# Cupin-fold target: what a nanobody needs at this site

The target is a cupin type-2 domain-containing protein from Bacilli, and the binder is a 116-residue nanobody (VHH). Both are numbered sequentially along the chains shown.

Target sequence: MIEKDLNQSTIFPIGEKIDNDYFVGDAYLSMLTTQSNPIGNVTFAPNARNNWHTHEGGQILLVIGGEGYYQEEGKVAQRLKAGDVVEIAAGIKHWHGAASDSWFVHLAIVRDPSKGDTTWLEPVSESQYQEANQSK

Starting nanobody: QVQLQESGGGLVQAGGSLRLSCAASGNTISYYPVGWYRQAPGKEREFVAGIGGGETNYADSVKGRFTISRDNAKNTVYLQMNSLKPEDTAVYYCAARHYILGIEYWGQGTQVTVSS

Co-folded model of the target and the binder:
Amino acid sequence: MIEKDLNQSTIFPIGEKIDNDYFVGDAYLSMLTTQSNPIGNVTFAPNARNNWHTHEGGQILLVIGGEGYYQEEGKVAQRLKAGDVVEIAAGIKHWHGAASDSWFVHLAIVRDPSKGDTTWLEPVSESQYQEANQSK
Amino acid sequence: QVQLQESGGGLVQAGGSLRLSCAASGNTISYYPVGWYRQAPGKEREFVAGIGGGETNYADSVKGRFTISRDNAKNTVYLQMNSLKPEDTAVYYCAARHYILGIEYWGQGTQVTVSS
């Protein structure tokens, strides 16, 4: 329900539902460009998030709608809103996704296209996710 | 999800040429960096050539002889192999990795045999 309204109001297309085991809840991806540095528009439904993971080449997130979280292993989760930028260093274990009470839309920019490996790890547990949602 | 199918392999004399094709279905090939890999009997699979982000790269052993290219209209990646040597004999595989999701997809392989 909420995602249909979001799709009609976003700057970029919501794209196709991500269909793999590395996401909890509903998430969507639209590839915007694949030249030089590929960029995707990623949309998370409320409560949706990806698993813990690393990027060999790092990644940049540009938040363009809603509210969500970014968390590195061993650190407090960072609440994100439109206009926020996250630069994810190569090899850092992290996750990101929507807040429990909001959809969340960000661009994902491939920082180093020559190093494309993603290592997907364990799901973010419900208790970890609830703790993250207490961050302001 | 993308499915990949290689074709164009066969038997060729040393010094000859072959063009391999990696046809994609189920998704747009331009959403993926694509690589060619090869595996000779009893050896580990090795990188041959890659295309992605508007750039190409090659293993040292094939530079100047092999050319990778992409035809988005045909949803296909090619490997043009010139000046073939017996040591190029192998099963050649194409593989694609999603730029954002990082998930890899592999074809079934095509045999290239270079006779002396």

## The site

The structures and binding outcomes on this page all come from a prediction model; none of them is a laboratory measurement. Contacts described below are modelled contacts.

The nanobody sits mainly on a greasy patch of the target built from Leu29, Met31, Gly40 and Ala108, with Ile18 and Phe23 to one side and Thr34 and Pro38 to another. Asp117 adds a negative charge at the edge.

CDR3 does most of the work. Binder Ile100 and Leu101 cover the greasy patch, Tyr99 lies against target Thr34 and Pro38, and His98 meets Met31. Ile103 touches target Asn20 and Tyr22. Arg97 pairs with target Asp117, while binder Glu104 brings a like charge near that same residue. From CDR1, Tyr31 rests on target Met31, and the backbone of Ser30 hydrogen-bonds to Thr34.

## The middle of CDR3

Round 1 makes three swaps: I100R, L101Y and E104R. Together, compared with the best design so far, they are predicted to reduce affinity for the target. Ile100 and Leu101 fill greasy surface before the change; afterwards the model settles on no reliable placement, so the new contacts can't be read. A likely factor is arginine's charge facing Leu29, Met31 and Ala108, though the swaps aren't separated. The starting design stays in place.

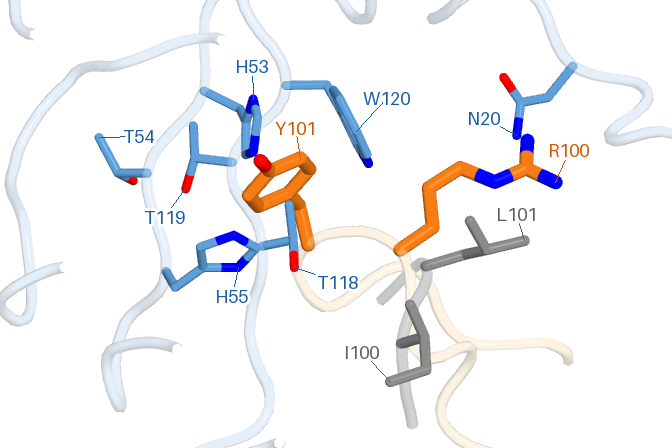
Close-up of I100R and L101Y, laid onto the earlier design's pose, with target residues including Asn20, His55 and Trp120; old side chains are gray, new ones orange and target residues blue. Dashes in these pictures mark polar contacts in a single prediction; the description keeps to bonds found in a majority of the models.

Round 2 tests I100L alone. The binder bearing it is predicted to engage the target about as tightly as the best design so far does. Leu100 still covers target Leu29, Met31 and Ala108, but loses Gly40. Nearby, Leu101 gains a backbone hydrogen bond to Thr118 and loses Ile18, and Ser30 loses its bond to Thr34. Leucine and isoleucine are equally greasy and equal in size, which probably explains the tie. The swap isn't carried forward.

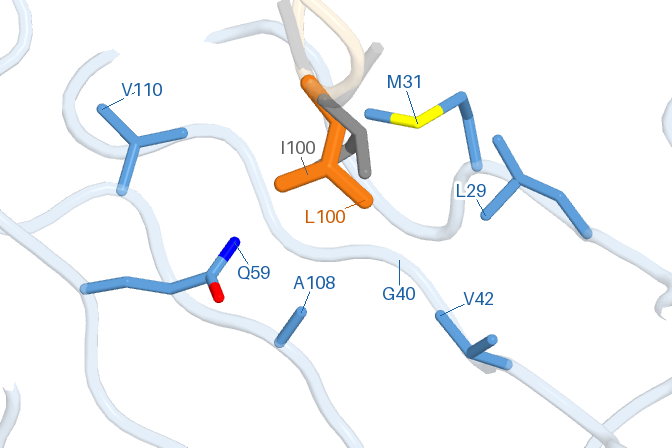
Close-up of I100L with target residues including Leu29, Met31, Gly40 and Ala108.

Round 3 tests G102W alone, and its predicted effect on binding is unfavorable. Gly102 makes only slight contact with target Gly116 and Thr118. With tryptophan there, the modelled interface is no longer dependable. The simplest inference is size: a very large side chain replaces none at all. The best design so far keeps Gly102.

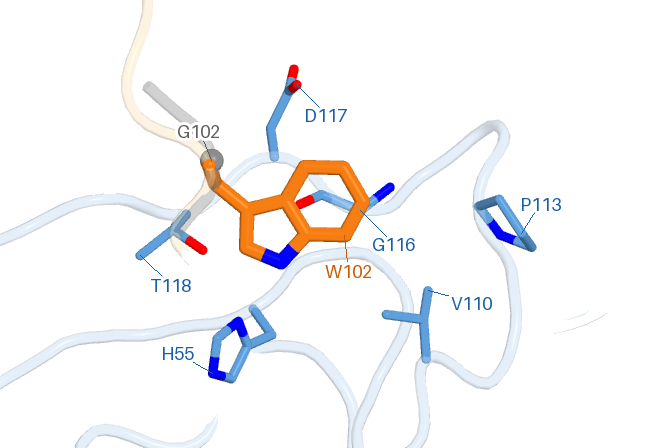
Close-up of G102W with target residues including Val110, Gly116, Asp117 and Thr118.

Round 4 pairs Y99F with G102F. Compared with the best design so far, the pair is predicted to reduce affinity for the target. Tyr99 starts against target Thr34 and Pro38, and Gly102 lies lightly by Gly116 and Thr118; neither phenylalanine gets a trustworthy position. Bulk at 102 may again be a problem, but the loss of the tyrosine hydroxyl at 99 can't be ruled out. Neither swap is kept.

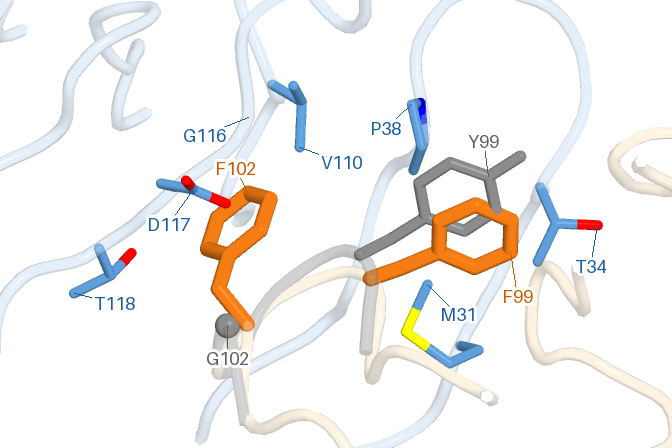
Close-up of Y99F and G102F with target residues including Thr34, Pro38, Gly116 and Thr118.

## Where CDR3 meets CDR1

Round 5 combines S30F, Y99I and L101W. The binder bearing all three is predicted to engage the target less tightly than the best design so far does. At the outset, Ser30 offers a backbone hydrogen bond to target Thr34, Tyr99 covers Thr34 and Pro38, and Leu101 fits among Ile18, Phe23 and Leu29 while its backbone bonds to Trp120. The new arrangement is too uncertain to interpret. Tryptophan may be too large for leucine's place, but no single swap can be blamed. All three are dropped.

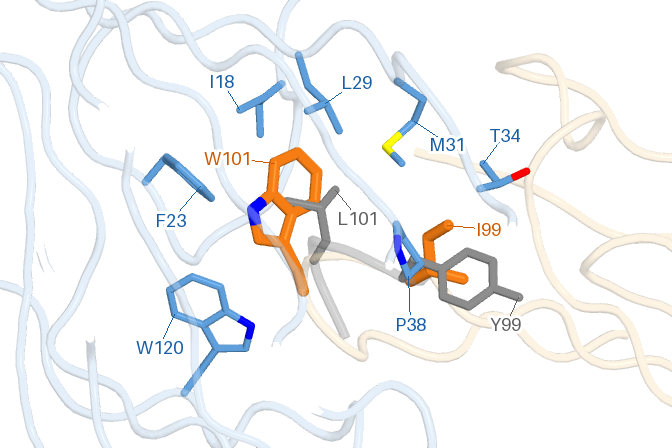
Close-up of L101W and Y99I with target residues including Ile18, Phe23, Thr34 and Pro38.

Round 6 tests H98Y alone, and its predicted effect on binding is unfavorable. His98 rests on target Met31, whereas the model can't place Tyr98 with confidence. Tyrosine is the bulkier side chain, so crowding is a possible cause. His98 stays.

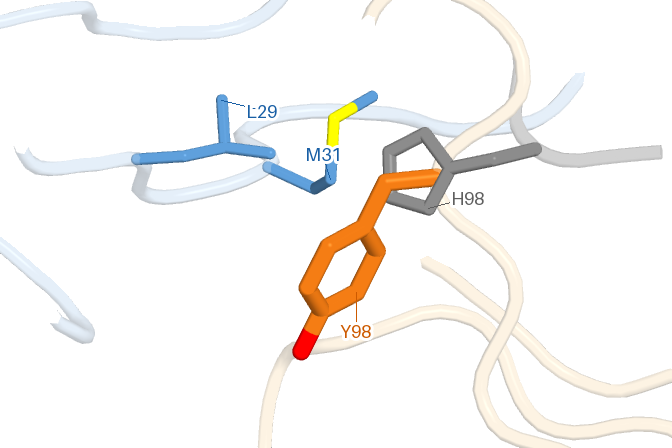
Close-up of H98Y with target residues Leu29 and Met31.

Round 7 pairs Y99T with G102H. Compared with the best design so far, the pair is predicted to reduce affinity for the target. Tyr99 gives up its place on target Thr34 and Pro38, and Gly102 its light touch on Gly116 and Thr118, with no clear new contacts to report. Threonine is smaller and less greasy than tyrosine, so it probably covers Pro38 poorly; histidine's share remains unknown. The design is unchanged.

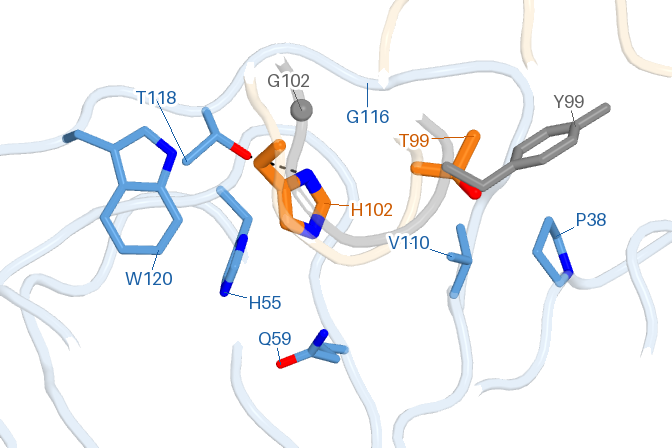
Close-up of Y99T and G102H with target residues including Pro38, Gly116 and Thr118.

Round 8 pairs Y31Q with G102A. The binder bearing both is predicted to engage the target less tightly than the best design so far does. Tyr31 lies on target Met31 beforehand, and Gly102 barely reaches Gly116 and Thr118; the replacements have no well-defined pose. Glutamine lacks an aromatic ring to set against Met31, a plausible cost, but alanine's added bulk could also matter. Neither is adopted.

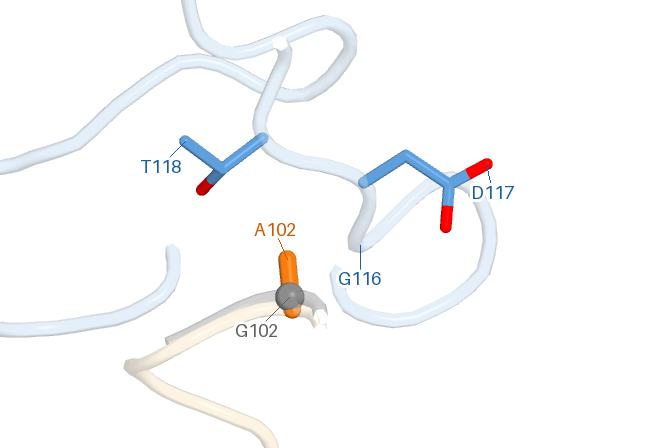
Close-up of G102A with target residues Gly116, Asp117 and Thr118.

## CDR1 and CDR2 around Met31 and Pro38

Round 9 tests P33A alone, and its predicted effect on binding is strongly favorable. Neither Pro33 nor Ala33 holds a steady contact with the target. The one recorded change is elsewhere: binder Tyr99 now also touches target Met31. That seems little to account for so large a shift, so the contacts leave the cause mostly open. Ala33 is carried forward.

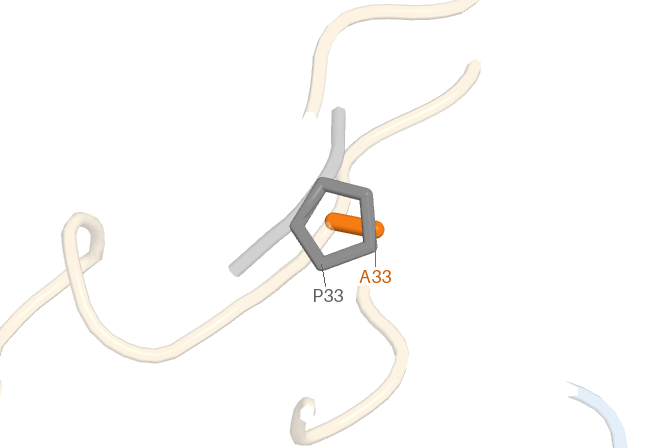
Close-up of P33A, where no target residue is close enough to be drawn.

Round 10 combines Y31R, G53L and Y99T. Compared with the best design so far, the trio is predicted to reduce affinity for the target greatly. Arg31 keeps target Met31 and adds a salt bridge with Glu16. Leu53 covers Thr34, Gln35 and Pro38, where Gly53 made only light contact. Thr99, however, holds Pro38 alone, losing Met31 and Thr34, and Ile100 trades Ala108 for Pro38. Threonine's smaller greasy surface may contribute, but the trio can't be untangled. None is retained.

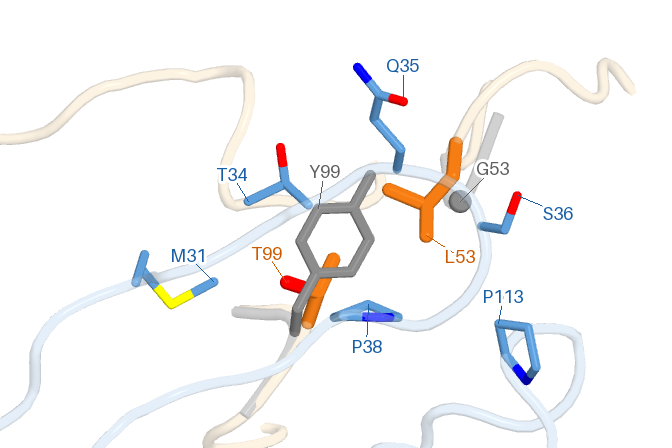
Close-up of Y99T and G53L with target residues including Met31, Thr34, Gln35 and Pro38.

Round 11 tests Y31M alone. The binder bearing it is predicted to engage the target less tightly than the best design so far does. Met31 of the binder still rests on Met31 of the target, so greasy contact alone seems not to be enough; tyrosine's aromatic ring may be what counts. The like charges of binder Glu104 and target Asp117 also come close again. Tyr31 remains.

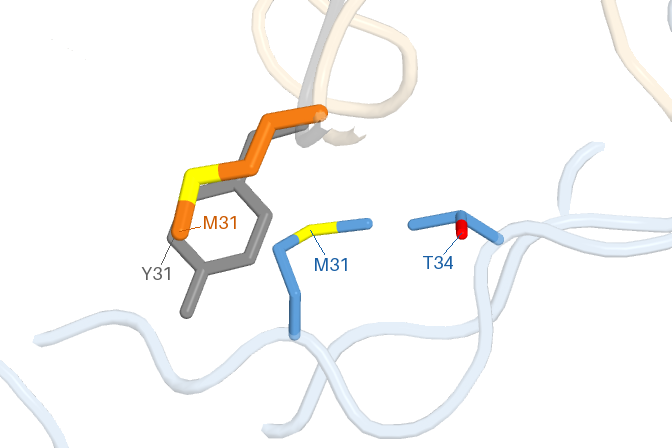
Close-up of Y31M with target residues Met31 and Thr34.

Round 12 pairs G53A with Y99L, and their predicted joint effect on binding is favorable. Ala53 now touches target Gln35, Ser36 and Pro38 and forms a backbone-to-backbone hydrogen bond with Ser36. Leu99 keeps Thr34 and Pro38 but gives up Met31. Ile100 swaps Ala108 for Pro38, and the backbone of Leu101 bonds to Thr118. Alanine may add useful contact without much bulk, though the pair isn't separated. Both swaps are carried forward.

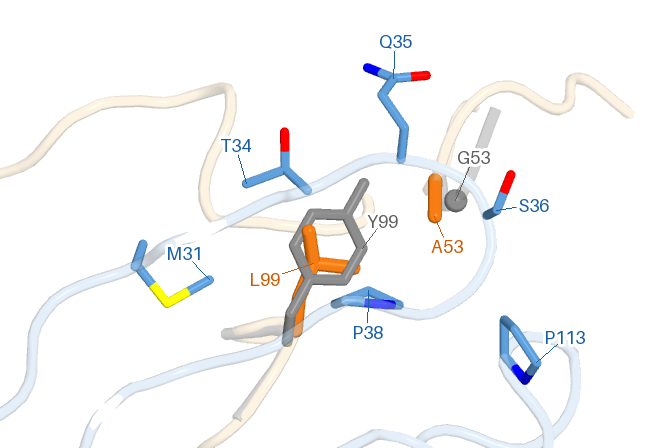
Close-up of Y99L and G53A with target residues including Thr34, Gln35, Ser36 and Pro38.

## Along CDR3, from Arg97 to Ile100

Round 13 combines S30R, R97Y and L99V. Compared with the best design so far, the trio is predicted to reduce affinity for the target greatly. Arg30 touches Thr34 as lightly as Ser30 did. Tyr97 still meets target Asp117 but loses Gly116 and the salt bridge, and Val99 keeps Pro38 without Thr34. Ala53 also loses its hydrogen bond with Ser36 and its contacts with Ser36 and Pro38. Removing the positive charge opposite Asp117 is a likely cost, but not a proven sole cause. The trio is set aside.

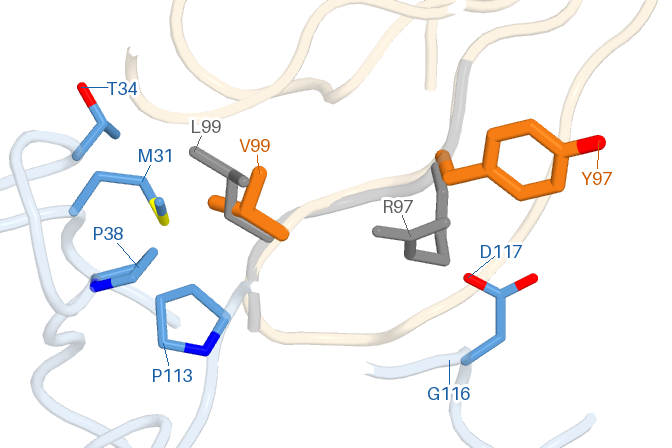
Close-up of L99V and R97Y with target residues including Thr34, Pro38, Gly116 and Asp117.

Round 14 pairs L99F with I100Y. The binder bearing both is predicted to engage the target less tightly than the best design so far does. Phe99 keeps Leu99's contacts with target Thr34 and Pro38. Tyr100 keeps Leu29 and Met31 and gains Val42 and Ala108, but loses Pro38, Ile39 and Gly40. Ser30 regains its backbone bond to Thr34. Tyrosine's size and polar hydroxyl may suit this greasy patch less well than isoleucine, although Phe99 could share the cost. Leu99 and Ile100 stay.

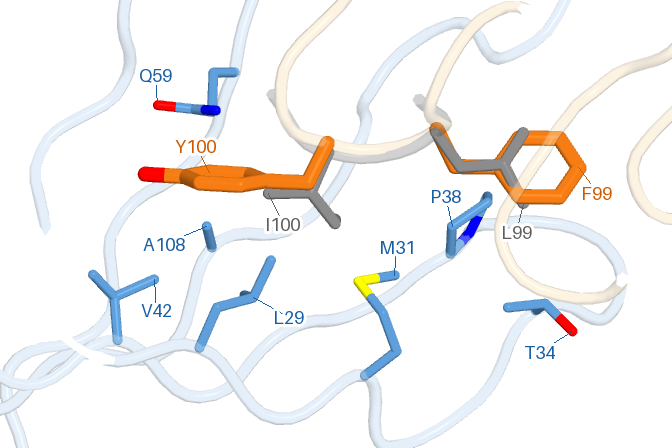
Close-up of I100Y and L99F with target residues including Leu29, Met31, Pro38 and Val42.

## The CDR2 edge

Round 15 combines T28P, E55L and T56I, and their predicted joint effect on binding is favorable. Residues 28 and 56 have no steady target contact before or after. Leu55 does: it covers target Pro113 and Ser114, which Glu55 did not. In exchange, Ala53 loses Gln35 and its packing on Ser36, and Leu101 loses its bond to Thr118. A greasy leucine beside Pro113 is a reasonable explanation, but the other two swaps might also help. All three are carried forward.

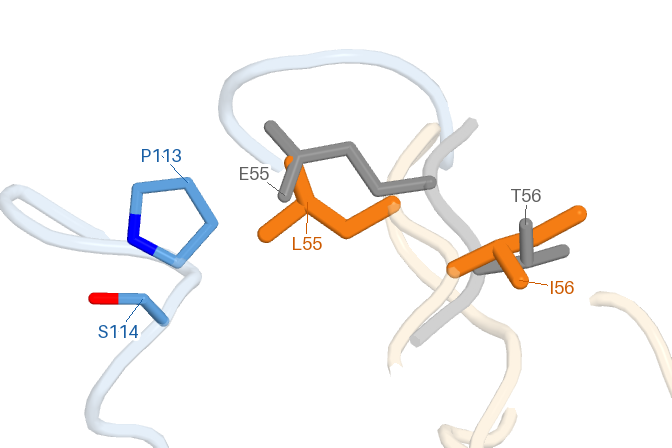
Close-up of E55L and T56I with target residues Pro113 and Ser114.

## The charged end of CDR3

Round 16 pairs I29V with E104R. Compared with the best design so far, the pair is predicted to preserve affinity for the target, near enough. Residue 29 has no steady target contact either way. Arg104 turns a like-charge encounter with target Asp117 into a salt bridge, and the backbones of Leu101 and Gly102 each gain a hydrogen bond with Thr118. The contacts don't explain why these additions bring no clear gain. The design is unchanged.

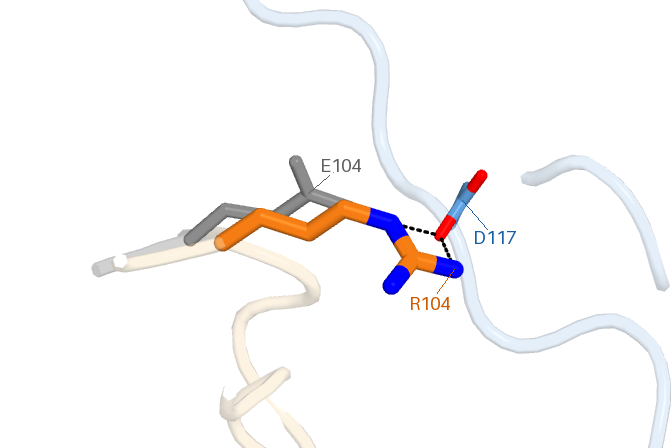
Close-up of E104R with target residue Asp117.

Round 17 combines I29V, L99Y and E104R. The binder bearing them is predicted to engage the target about as tightly as the best design so far does. Tyr99 adds Met31 to Leu99's contacts with Thr34 and Pro38, and Arg104 again pairs with Asp117. Ala53 gains Pro113, while Ile100 trades Pro38 for Ala108. Tyrosine and leucine both offer sizeable greasy surface, which may be why the exchange costs little here. None of the three is adopted.

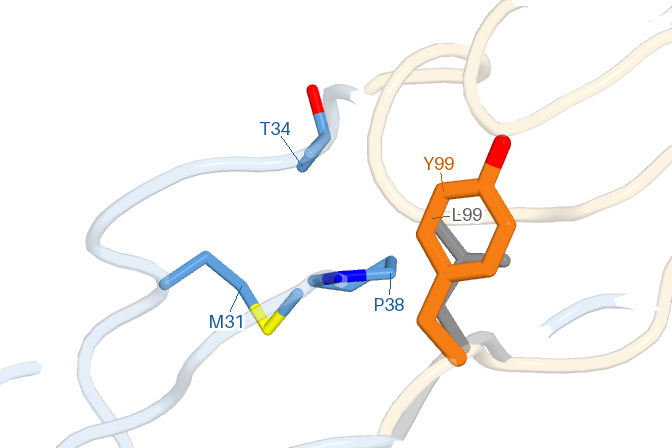
Close-up of L99Y with target residues Met31, Thr34 and Pro38.

Round 18 tests E104R alone, and its predicted effect on binding is close to null. The salt bridge with target Asp117 forms once more, and Leu101 gains a backbone bond to Thr118. Arg97 already pairs with Asp117, so a second positive charge may add little. Glu104 stays.

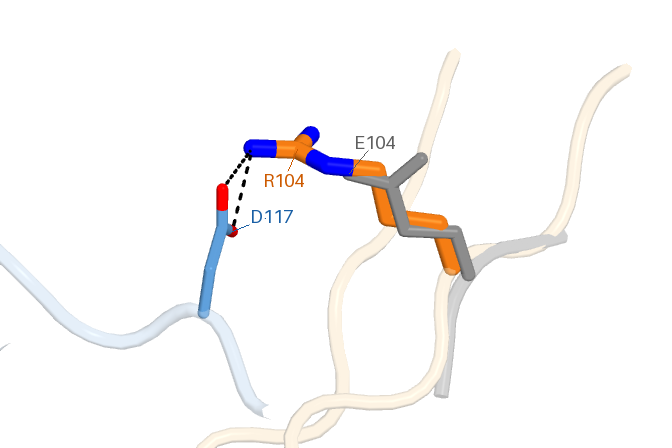
Close-up of E104R with target residue Asp117.

## The complete interface

The best design overall is the one from round 15. It carries T28P, P33A, G53A, E55L, T56I and Y99L, and is predicted to bind far more tightly than the starting nanobody.

Final nanobody: QVQLQESGGGLVQAGGSLRLSCAASGNPISYYAVGWYRQAPGKEREFVAGIGAGLINYADSVKGRFTISRDNAKNTVYLQMNSLKPEDTAVYYCAARHLILGIEYWGQGTQVTVSS

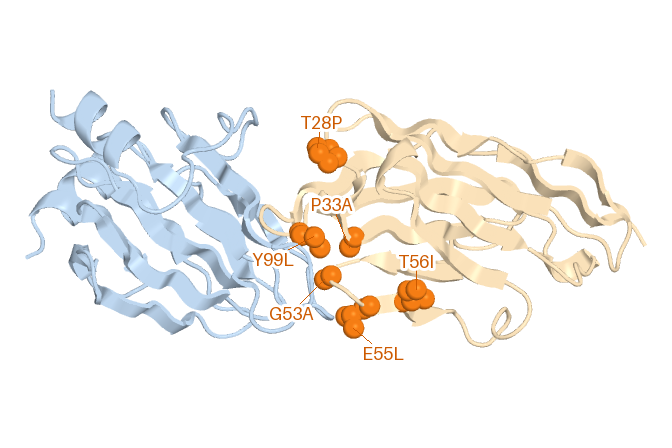
The whole final complex, with the target pale blue, the binder pale orange and the side chains that differ from the start shown as orange spheres.

## What this target wants from a binder

The predictions favor a greasy CDR3 center. At 100, isoleucine or leucine suits target Leu29 and Met31; the sets containing arginine or tyrosine there fare worse. Leu101 fits beside Ile18, Phe23 and Leu29, and both sets that replace it with an aromatic residue lose ground.

Around that center, keep His98 and Tyr31 against target Met31. H98Y and Y31M each lose affinity in the model on their own. At 99, leucine and tyrosine both work against Thr34 and Pro38, while sets with threonine, valine, isoleucine or phenylalanine do worse, always alongside other swaps.

Keep Gly102 bare: tryptophan is unfavorable alone, and every other side chain tried there belongs to a losing pair. Keep Arg97 for Asp117, with the caution that its one replacement came in a group. Arginine at 104 forms another salt bridge but brings no clear predicted gain.

In CDR2, a small alanine at 53 and a greasy leucine at 55, near Pro113, appear in winning sets, so their individual shares are unsettled. P33A has the clearest single benefit, yet barely touches on the question of contact: some predicted gains come from residues that never reach the target.